Editing a minibinder against archaeal ribonuclease P protein component 1

Target, ribonuclease P protein component 1: MKKRDILKYEFIGIKVEVVDAKNKANIGIEGKVVDETKNTFVIETEKGKKRVIKQNAVFEFRFGKQRVRIDGKLLVGRPEERLKREIKNG

Starting binder: GEEEEVEVSPEAEPAVGVLFGAIMRYAREPGDPFDELVNAIFGAFDAETLRELLEGLNLLEEVIREAPPRERRELLRNLRRVERAARAALRRRQ

Modelled complex:
């Protein structure tokens, strides 16, 4: 793992399942996180891309063989883009 | 120049990235939500993975020390909270 890789490993690319949600229709959405905004994850599923509001759901992320349940209210926000840009450039 | 490389497991590698995101996300005000997130992550890992994570945090410290001076102090503070939580979790497993 290199310094450059750390900047890439936010939630993008991590396998996820929605295990609880205010909107019951979102429970069971599973796939890979392909995008993240301040308040949402976009999950690529077999049936297409689904957008889920972070604060309304509990997510189960897969880190290798480990599964981690995280209440999405804890994941609201994104790192400051200016900071990421300055670190990336060295 | 070549970047420093740290070898970590498939479990620890994405966790370092998610923890960096958390460190930045809560830079101005960590509080209880930050601790809750960090502890949820560590609760899933065994001792071997936690040891690898601690080594990955050394690389993260190098990244943070390259941050602008304005943000560096807050990011390092959050990193130290993560490190303390990881060591406490590791102690409970031994």
């Amino acid at each position: 793992m290199k310094k450059r890789d750390i900047l890439k490993y936010e939630f993008i690319g991590i396998k996820v399942e929605v295990v609880d949600a205010k909107n019951k229709a979102n429970i069971g959405i599973e796939g890979k996180v392909v995008d993240e905004t301040k308040n949402t994850f976009v999950i690529e599923t077999e049936k297409g891309k689904k957008r889920v509001i972070k604060q309304n759901a509990v997510f189960e992320f897969r880190f290798g063989k480990q599964r981690v349940r995280i209440d999405g209210k804890l994941l609201v926000g994104r790192p400051e883009e200016r900071l990421k840009r300055e670190i990336k450039n060295g | 120049g070549e970047e420093e490389e740290v070898e970590v497991s498939p479990e620890a590698e994405p966790a370092v990235g998610v923890l960096f995101g958390a460190i930045m996300r809560y830079a101005r005000e960590p509080g209880d939500p930050f601790d809750e997130l960090v502890n949820a992550i560590f609760g899933a890992f065994d001792a071997e993975t936690l040891r690898e994570l601690l080594e990955g945090l050394n690389l993260l410290e190098e990244v943070i020390r390259e941050a602008p001076p304005r943000e560096r102090r807050e990011l390092l503070r959050n990193l130290r909270r993560v490190e303390r939580a990881a060591r406490a979790a590791l102690r409970r497993r031994q």

Every structure and binding effect described here is predicted by computation, not measured.

The first design edits the starting binder, the initial reference, changing leucine 37 to tyrosine and leucine 75 to phenylalanine. Binder Leu37 rests against target Ile70, Leu74 and Leu75, and binder Leu75 against target Leu83. The prediction for the pair: a far worse binder. No reliable complex emerges. The rings may be too bulky, but neither can be blamed alone.

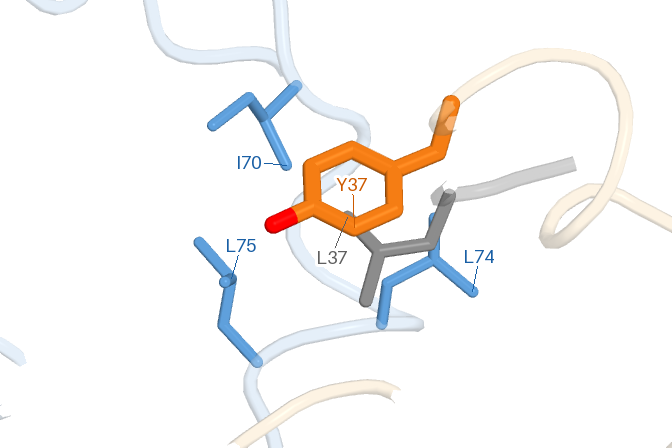
Leucine 37 to tyrosine, old side chain gray and new orange, with target Ile70, Leu74 and Leu75 in blue. Only one of the repeated predictions is pictured each time, with dashes for its possible hydrogen bonds; the description keeps to bonds found in a majority of the models.

Two loop edits follow, glutamate 4 to aspartate and proline 68 to arginine. Glu4 grazes the target's N-terminus, and Pro68 meets target Glu86. Computation places this design about level with the reference. Asp4 forms a salt bridge to target Lys3, and Arg68 to target Glu86. Such pairs may gain little over contact with water, and binder Glu13 also loses target Tyr9. Neither edit is kept.

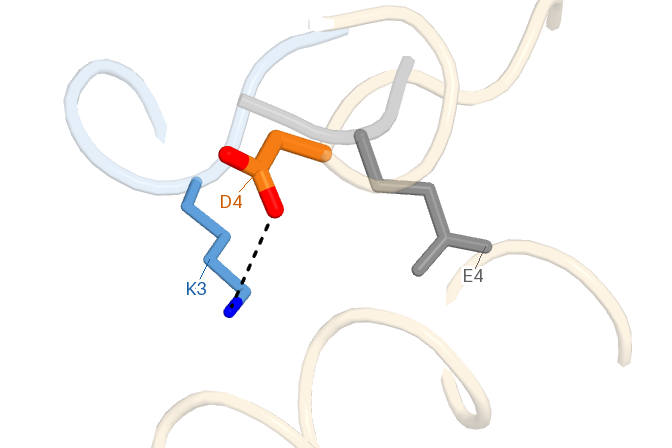
Glutamate 4 to aspartate, beside target Lys3.

Next come arginine 25 to lysine and glutamate 36 to aspartate. Arg25, in helix 1, pairs with target Glu36 and hydrogen-bonds to the backbone of target Leu75 and Gly77. The binder's own Glu36 touches target Leu74. The edits render the binder less potent in prediction. Lys25 still bonds to the target backbone but lacks the salt bridge, while Asp36 keeps its contact. Lysine may be a poor substitute for arginine's broad, forked tip.

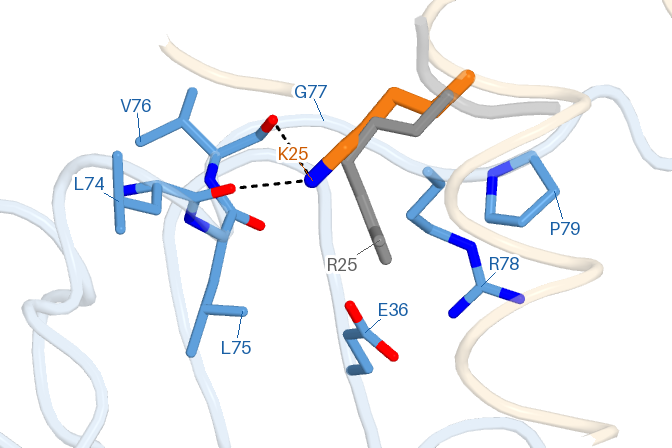
Arginine 25 to lysine, with target Glu36 and Leu74 through Pro79.

This design combines valine 6 to methionine, glutamate 13 to tryptophan, phenylalanine 20 to leucine and glycine 56 to valine. Val6, Glu13 and, faintly, Gly56 contact target Met1. Glu13 also hydrogen-bonds to target Tyr9, and Phe20 covers target Ile6 and Leu7. The modeled complex suggests much looser binding. Trp13 lies against the target without that hydrogen bond, and binder Glu5 and Val16 lose target Met1. Added bulk may disturb the fit of the target's N-terminus.

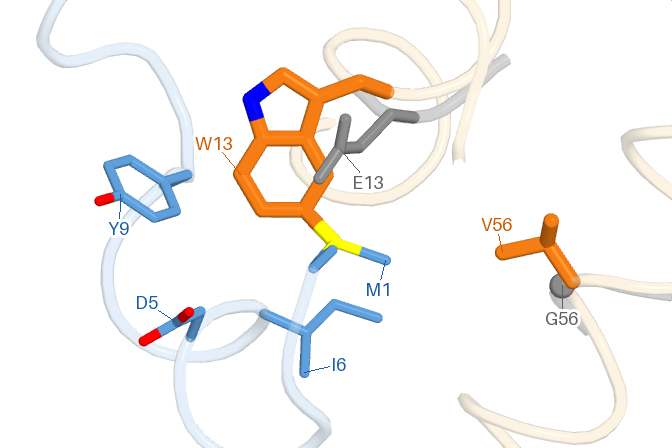
Glutamate 13 to tryptophan and glycine 56 to valine, with target Met1, Asp5, Ile6 and Tyr9.

Glutamate 11 to lysine is paired with proline 68 to valine. Glu11 lies along the target's turn from Phe63 to Gln66, bonding to its Lys65 backbone, and Pro68 touches target Glu86. The computed result: a worse binder. Lys11 only brushes target Phe63, and Val68 shifts to target Leu83. Lysine cannot accept a hydrogen bond as glutamate does, which may release the turn.

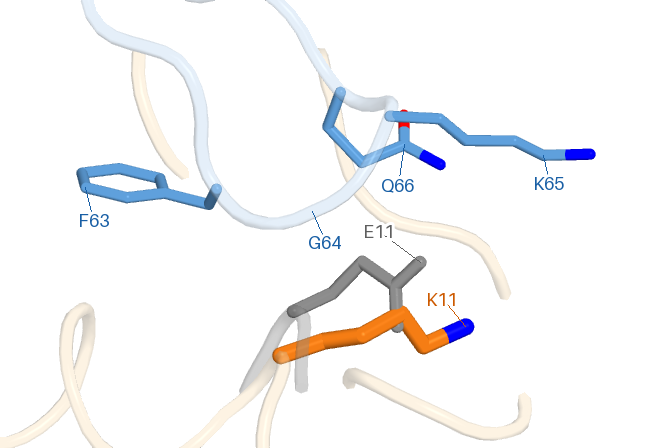
Glutamate 11 to lysine, with target Phe63 through Gln66.

The next edits are valine 18 to isoleucine and arginine 70 to aspartate. Val18 sits against target Phe11 and Phe63, while Arg70 has no lasting partner. The prediction falls below the reference. Ile18 additionally reaches target Glu10, but binder Glu11 and Arg25 lose hydrogen bonds to the backbone of target Lys65 and Leu75, respectively. The larger side chain may nudge helix 1 out of place.

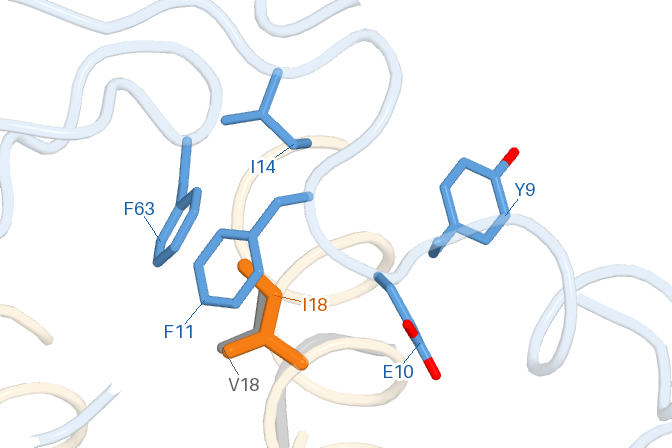
Valine 18 to isoleucine, among target Glu10, Phe11 and Phe63.

Phenylalanine 45 to methionine comes with leucine 60 to valine. Phe45, in a loop, contacts target Phe63 and Gln66, and Leu60, in helix 3, contacts target Ile6. Together they are predicted to make the binder more potent. Met45 keeps only target Phe63, and Val60 keeps target Ile6. Smaller side chains may settle more easily, though the contacts do not explain the gain. This design becomes the reference.

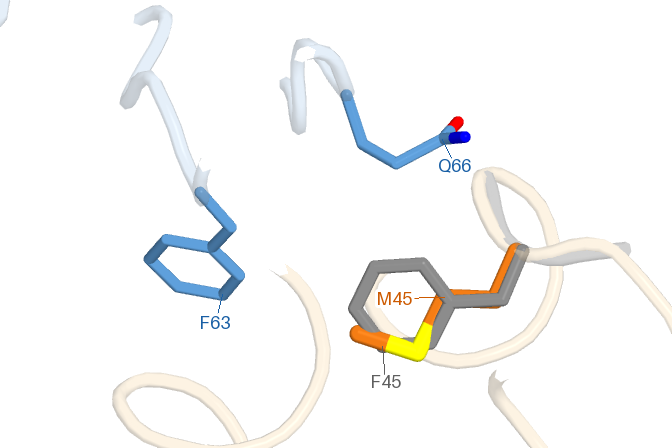
Phenylalanine 45 to methionine, near target Phe63 and Gln66.

On that background come proline 14 to glutamine, glycine 17 to lysine, methionine 24 to glutamate and glutamate 62 to glutamine. Pro14 touches target Phe63, and Met24 touches target Pro79, Leu83 and Lys84. Gly17 and Glu62 skim target Glu10 and Lys3, respectively. The modeled complex points to tighter binding. Gln14 hydrogen-bonds to the backbone of target Glu10, Lys17 lies against target Lys8 and Glu10, Glu24 forms a salt bridge with target Arg82, and Gln62 settles on target Lys3. Binder Met45 loses target Phe63. The new polar contacts plausibly help, and replacing proline and glycine may steady helix 1, but no edit is isolated. All four carry forward in the new reference.

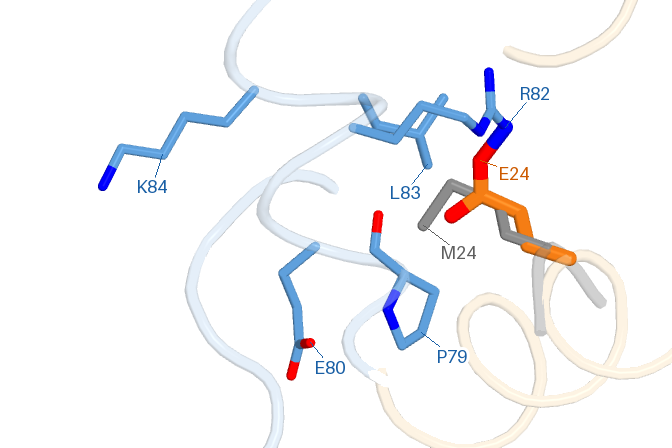
Methionine 24 to glutamate, with target Pro79, Arg82, Leu83 and Lys84.

The next design takes glutamate 11 to arginine, tyrosine 26 to phenylalanine, glutamate 36 to aspartate and leucine 37 to methionine. Glu11 holds the target's turn, Tyr26 hydrogen-bonds to the backbone of target Leu74, and Glu36 and Leu37 both touch that leucine. The prediction: a much worse binder. Arg11 has no stable contact, Phe26 lacks the bonding hydroxyl, Asp36 only grazes target Val68, and Met37 retains just target Ile70. Several anchors seem to weaken together.

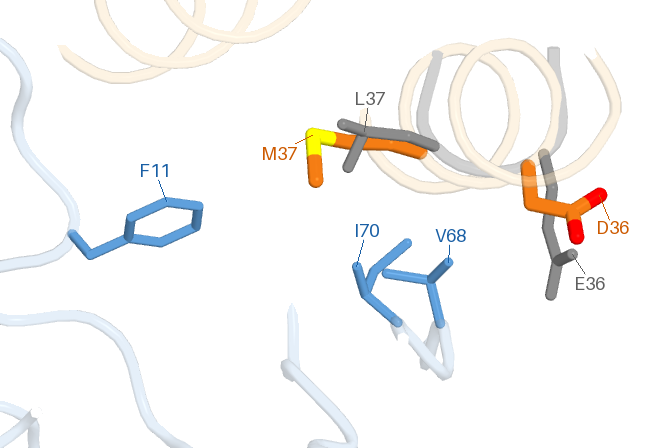
Leucine 37 to methionine and glutamate 36 to aspartate, with the old binder overlaid on the new pose near target Phe11, Val68 and Ile70.

Here the edits are lysine 17 to phenylalanine, arginine 25 to glutamate, leucine 37 to arginine and leucine 75 to glutamate. Lys17 touches target Lys8 and Glu10, Arg25 now pairs with that same Glu10, and Leu37 covers target Ile70, Leu74 and Leu75. Binder Leu75 has no persistent contact. Computation puts the design far below the reference, with no dependable bound arrangement. Reversing a paired charge and putting arginine on a hydrophobic patch are both plausible causes.

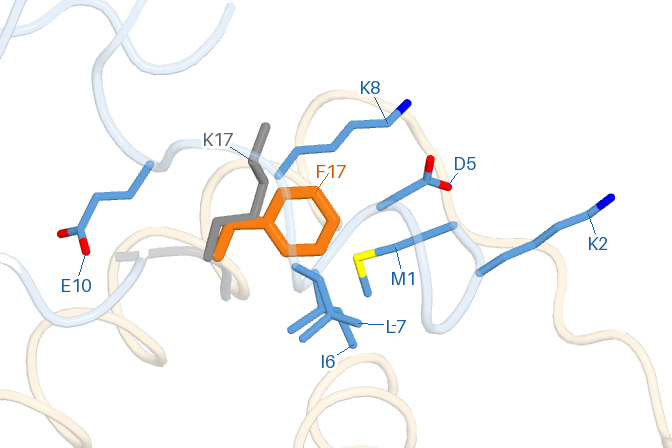
Lysine 17 to phenylalanine, overlaid on the reference pose near target Ile6, Lys8 and Glu10.

Glutamate 11 to proline is combined with valine 16 to threonine. Glu11 bonds to the backbone of target Lys65, and Val16 touches target Met1 and Ile6. These edits leave the binder less potent in prediction. Pro11 touches target Phe63 and Gly64 without the bond, Thr16 loses target Ile6, and binder Gln14 loses its hydrogen bond. Both the missing carboxylate and a hydroxyl in a nonpolar spot may contribute.

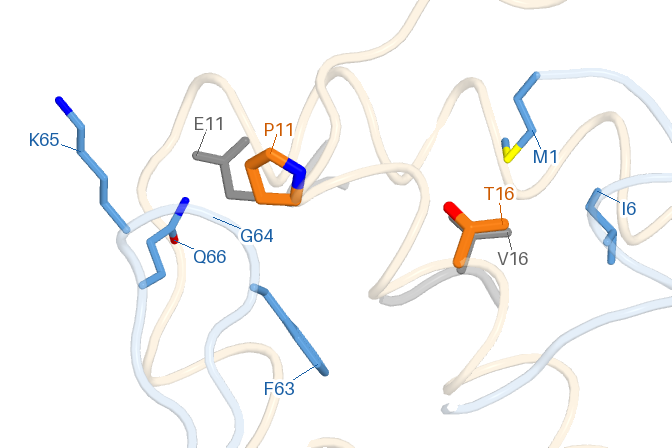
Glutamate 11 to proline and valine 16 to threonine, with target Met1, Ile6 and Phe63 through Gln66.

Next are tyrosine 26 to leucine and isoleucine 41 to threonine. Tyr26 bonds to the backbone of target Leu74, while Ile41, in helix 2, lightly brushes target Phe63, Val68 and Ile70. Modeling suggests far looser binding and cannot place the binder with confidence. Leucine cannot supply tyrosine's hydrogen bond, and threonine may weaken nonpolar packing, but there are no contacts to confirm either idea.

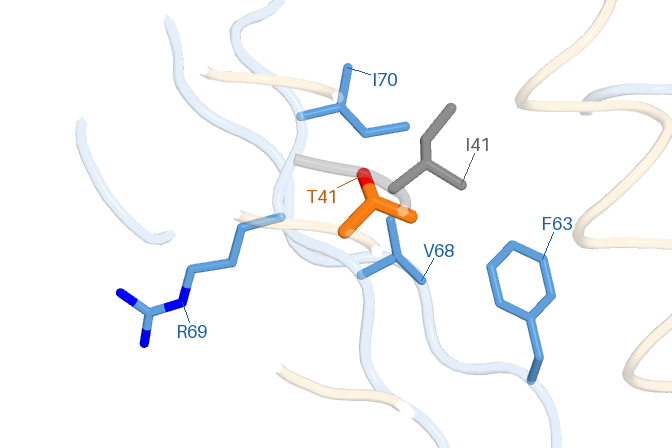
Isoleucine 41 to threonine, near target Phe63, Val68 and Ile70.

Valine 18 to isoleucine and arginine 25 to lysine now appear together. Val18 meets target Phe11 and Phe63. Arg25 pairs with target Glu10, bonds to the target's Val76 backbone and leans on its Leu75 and Pro79. The computed verdict: a far worse binder. Ile18 again reaches target Glu10, and Lys25 again makes backbone bonds without a salt bridge. That loss is a likely cost, though crowding by Ile18 may add to it.

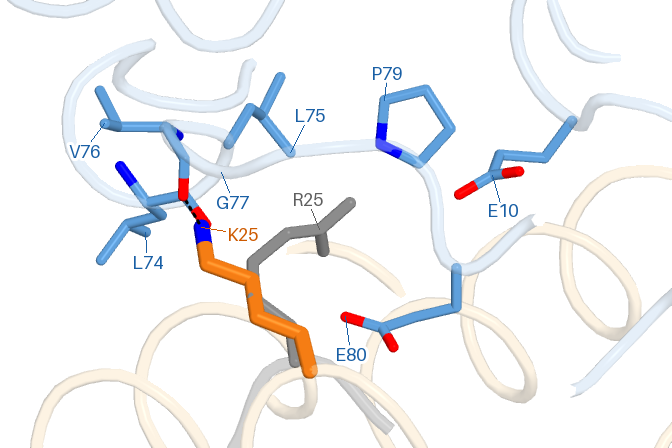
Arginine 25 to lysine, with target Glu10, Leu74, Val76 and Pro79.

This design changes valine 6 to isoleucine and alanine 27 to valine, both in loops. Val6 bonds backbone to backbone with target Met1, and Ala27 has no regular partner. Predicted binding is roughly level with the reference. Ile6 keeps the bond and Val27 stays clear of the target, so these side chains probably matter little here. The reference is unchanged.

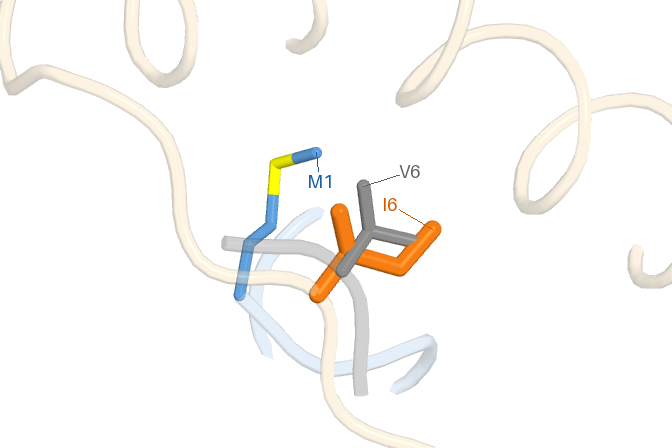
Valine 6 to isoleucine, beside target Met1.

The following design has glutamate 11 to lysine, alanine 15 to isoleucine, arginine 25 to glutamate and glutamate 71 to aspartate. Glu11 and Ala15 touch target Phe63, Arg25 pairs with target Glu10, and Glu71 lacks a consistent contact. The edits are expected to make the binder much less potent. Lys11 bonds to target Gln66 instead of the target's Lys65 backbone, Ile15 keeps its contact, and Asp71 remains unengaged. Glu25 loses arginine's contacts and sits near target Glu81, so repulsion probably contributes.

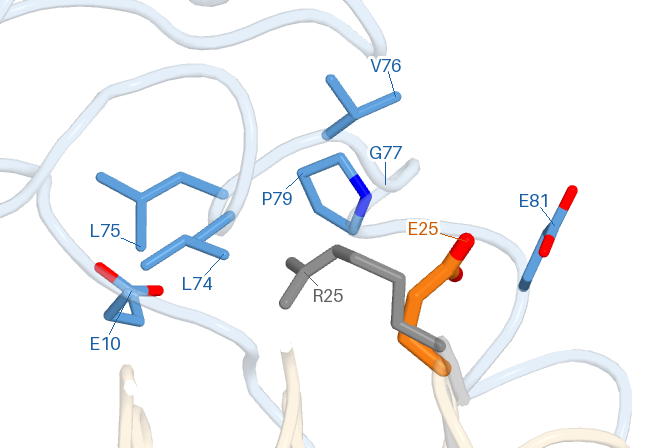
Arginine 25 to glutamate, with target Glu10, Val76 and Glu81.

Glutamate 11 to proline returns, with alanine 22 to leucine. Glu11 spans the target's turn, while Ala22 makes no sustained contact. The modeled complex indicates much weaker binding. Pro11 again covers only part of the turn, Leu22 grazes target Leu75, and binder Gln14 and Lys17 lose their hold on target Glu10. Both Pro11 designs lose the Gln14 hydrogen bond, suggesting that proline shifts the start of helix 1.

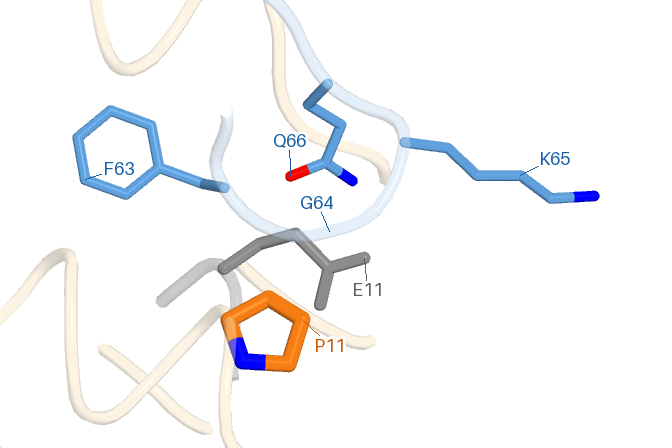
Glutamate 11 to proline, against target Phe63 through Gln66.

Alanine 15 to valine accompanies aspartate 46 to serine. Ala15 rests on target Phe63, and Asp46 just reaches target Gln66. The prediction: a worse binder. Val15 keeps its contact and the Ser46 backbone bonds to target Gln66, but binder Glu11 loses its packing along target Gly64 to Gln66. A branched residue at position 15 may push the turn away.

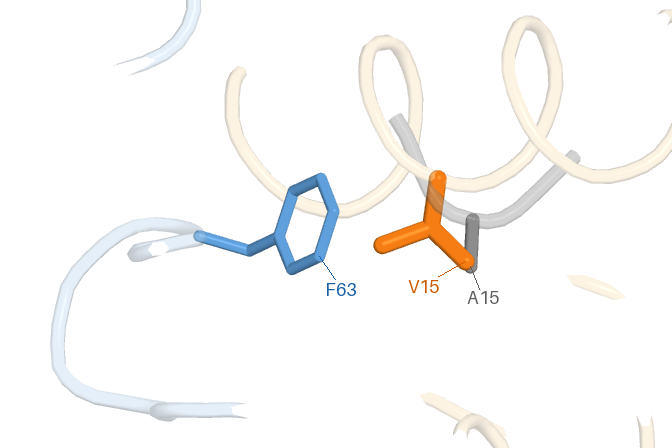
Alanine 15 to valine, beside target Phe63.

Another design brings glutamine 14 to glutamate, lysine 17 to glycine, glutamate 24 to valine and alanine 27 to phenylalanine. Gln14 and Lys17 engage target Glu10, Glu24 pairs with target Arg82, and Ala27 is unengaged. Computation ranks it far below the reference. Glu14 bonds to the backbone of target Gly64 instead, Gly17 and Phe27 hardly reach the target, and Val24 packs without a salt bridge. This supports the value of the polar residues at 14, 17 and 24 as a group.

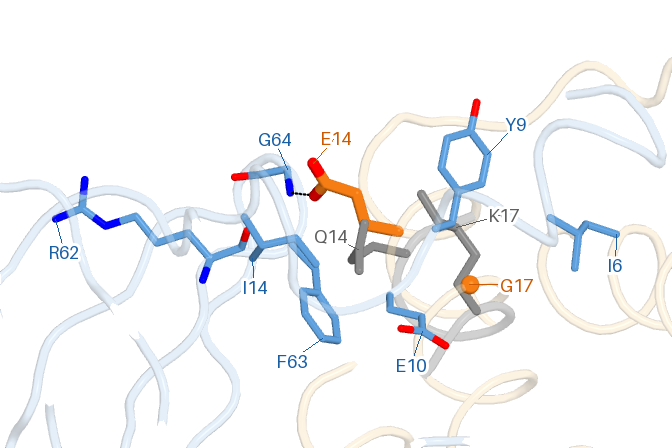
Glutamine 14 to glutamate and lysine 17 to glycine, with target Tyr9, Glu10, Ile14, Phe63 and Gly64.

The best design overall is the eighth, predicted to bind far better than the start, with a confidently modeled interface. It carries proline 14 to glutamine, glycine 17 to lysine, methionine 24 to glutamate, phenylalanine 45 to methionine, leucine 60 to valine and glutamate 62 to glutamine.

Final binder: GEEEEVEVSPEAEQAVKVLFGAIERYAREPGDPFDELVNAIFGAMDAETLRELLEGLNLVEQVIREAPPRERRELLRNLRRVERAARAALRRRQ

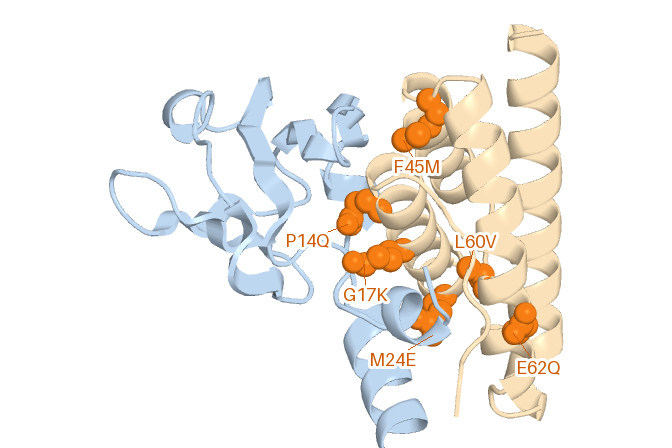
The final complex, target pale blue and binder pale orange, with side chains that differ from the start as orange spheres.

The predictions favor a binder whose helix 1 carries most of the interface through well-matched polar groups: Glu11 for the backbone of target Lys65, Gln14 and Lys17 around target Glu10, Glu24 for target Arg82, Arg25 for target Glu10 and the target's Val76 backbone, and Tyr26 for the backbone of target Leu74. Nonpolar contacts favor a close fit. Binder Ala15 and Val18 suit target Phe63, binder Val16, Phe20, Leu59 and Val60 surround target Ile6, and binder Leu37 covers target Ile70, Leu74 and Leu75.

The predictions disfavor positive charge or proline at binder position 11, lysine or glutamate at 25, extra bulk at 15 or 18, and replacing Tyr26 or Leu37. New salt bridges from the loops bring no clear gain. Because every design changes several residues, each single-position preference remains an inference.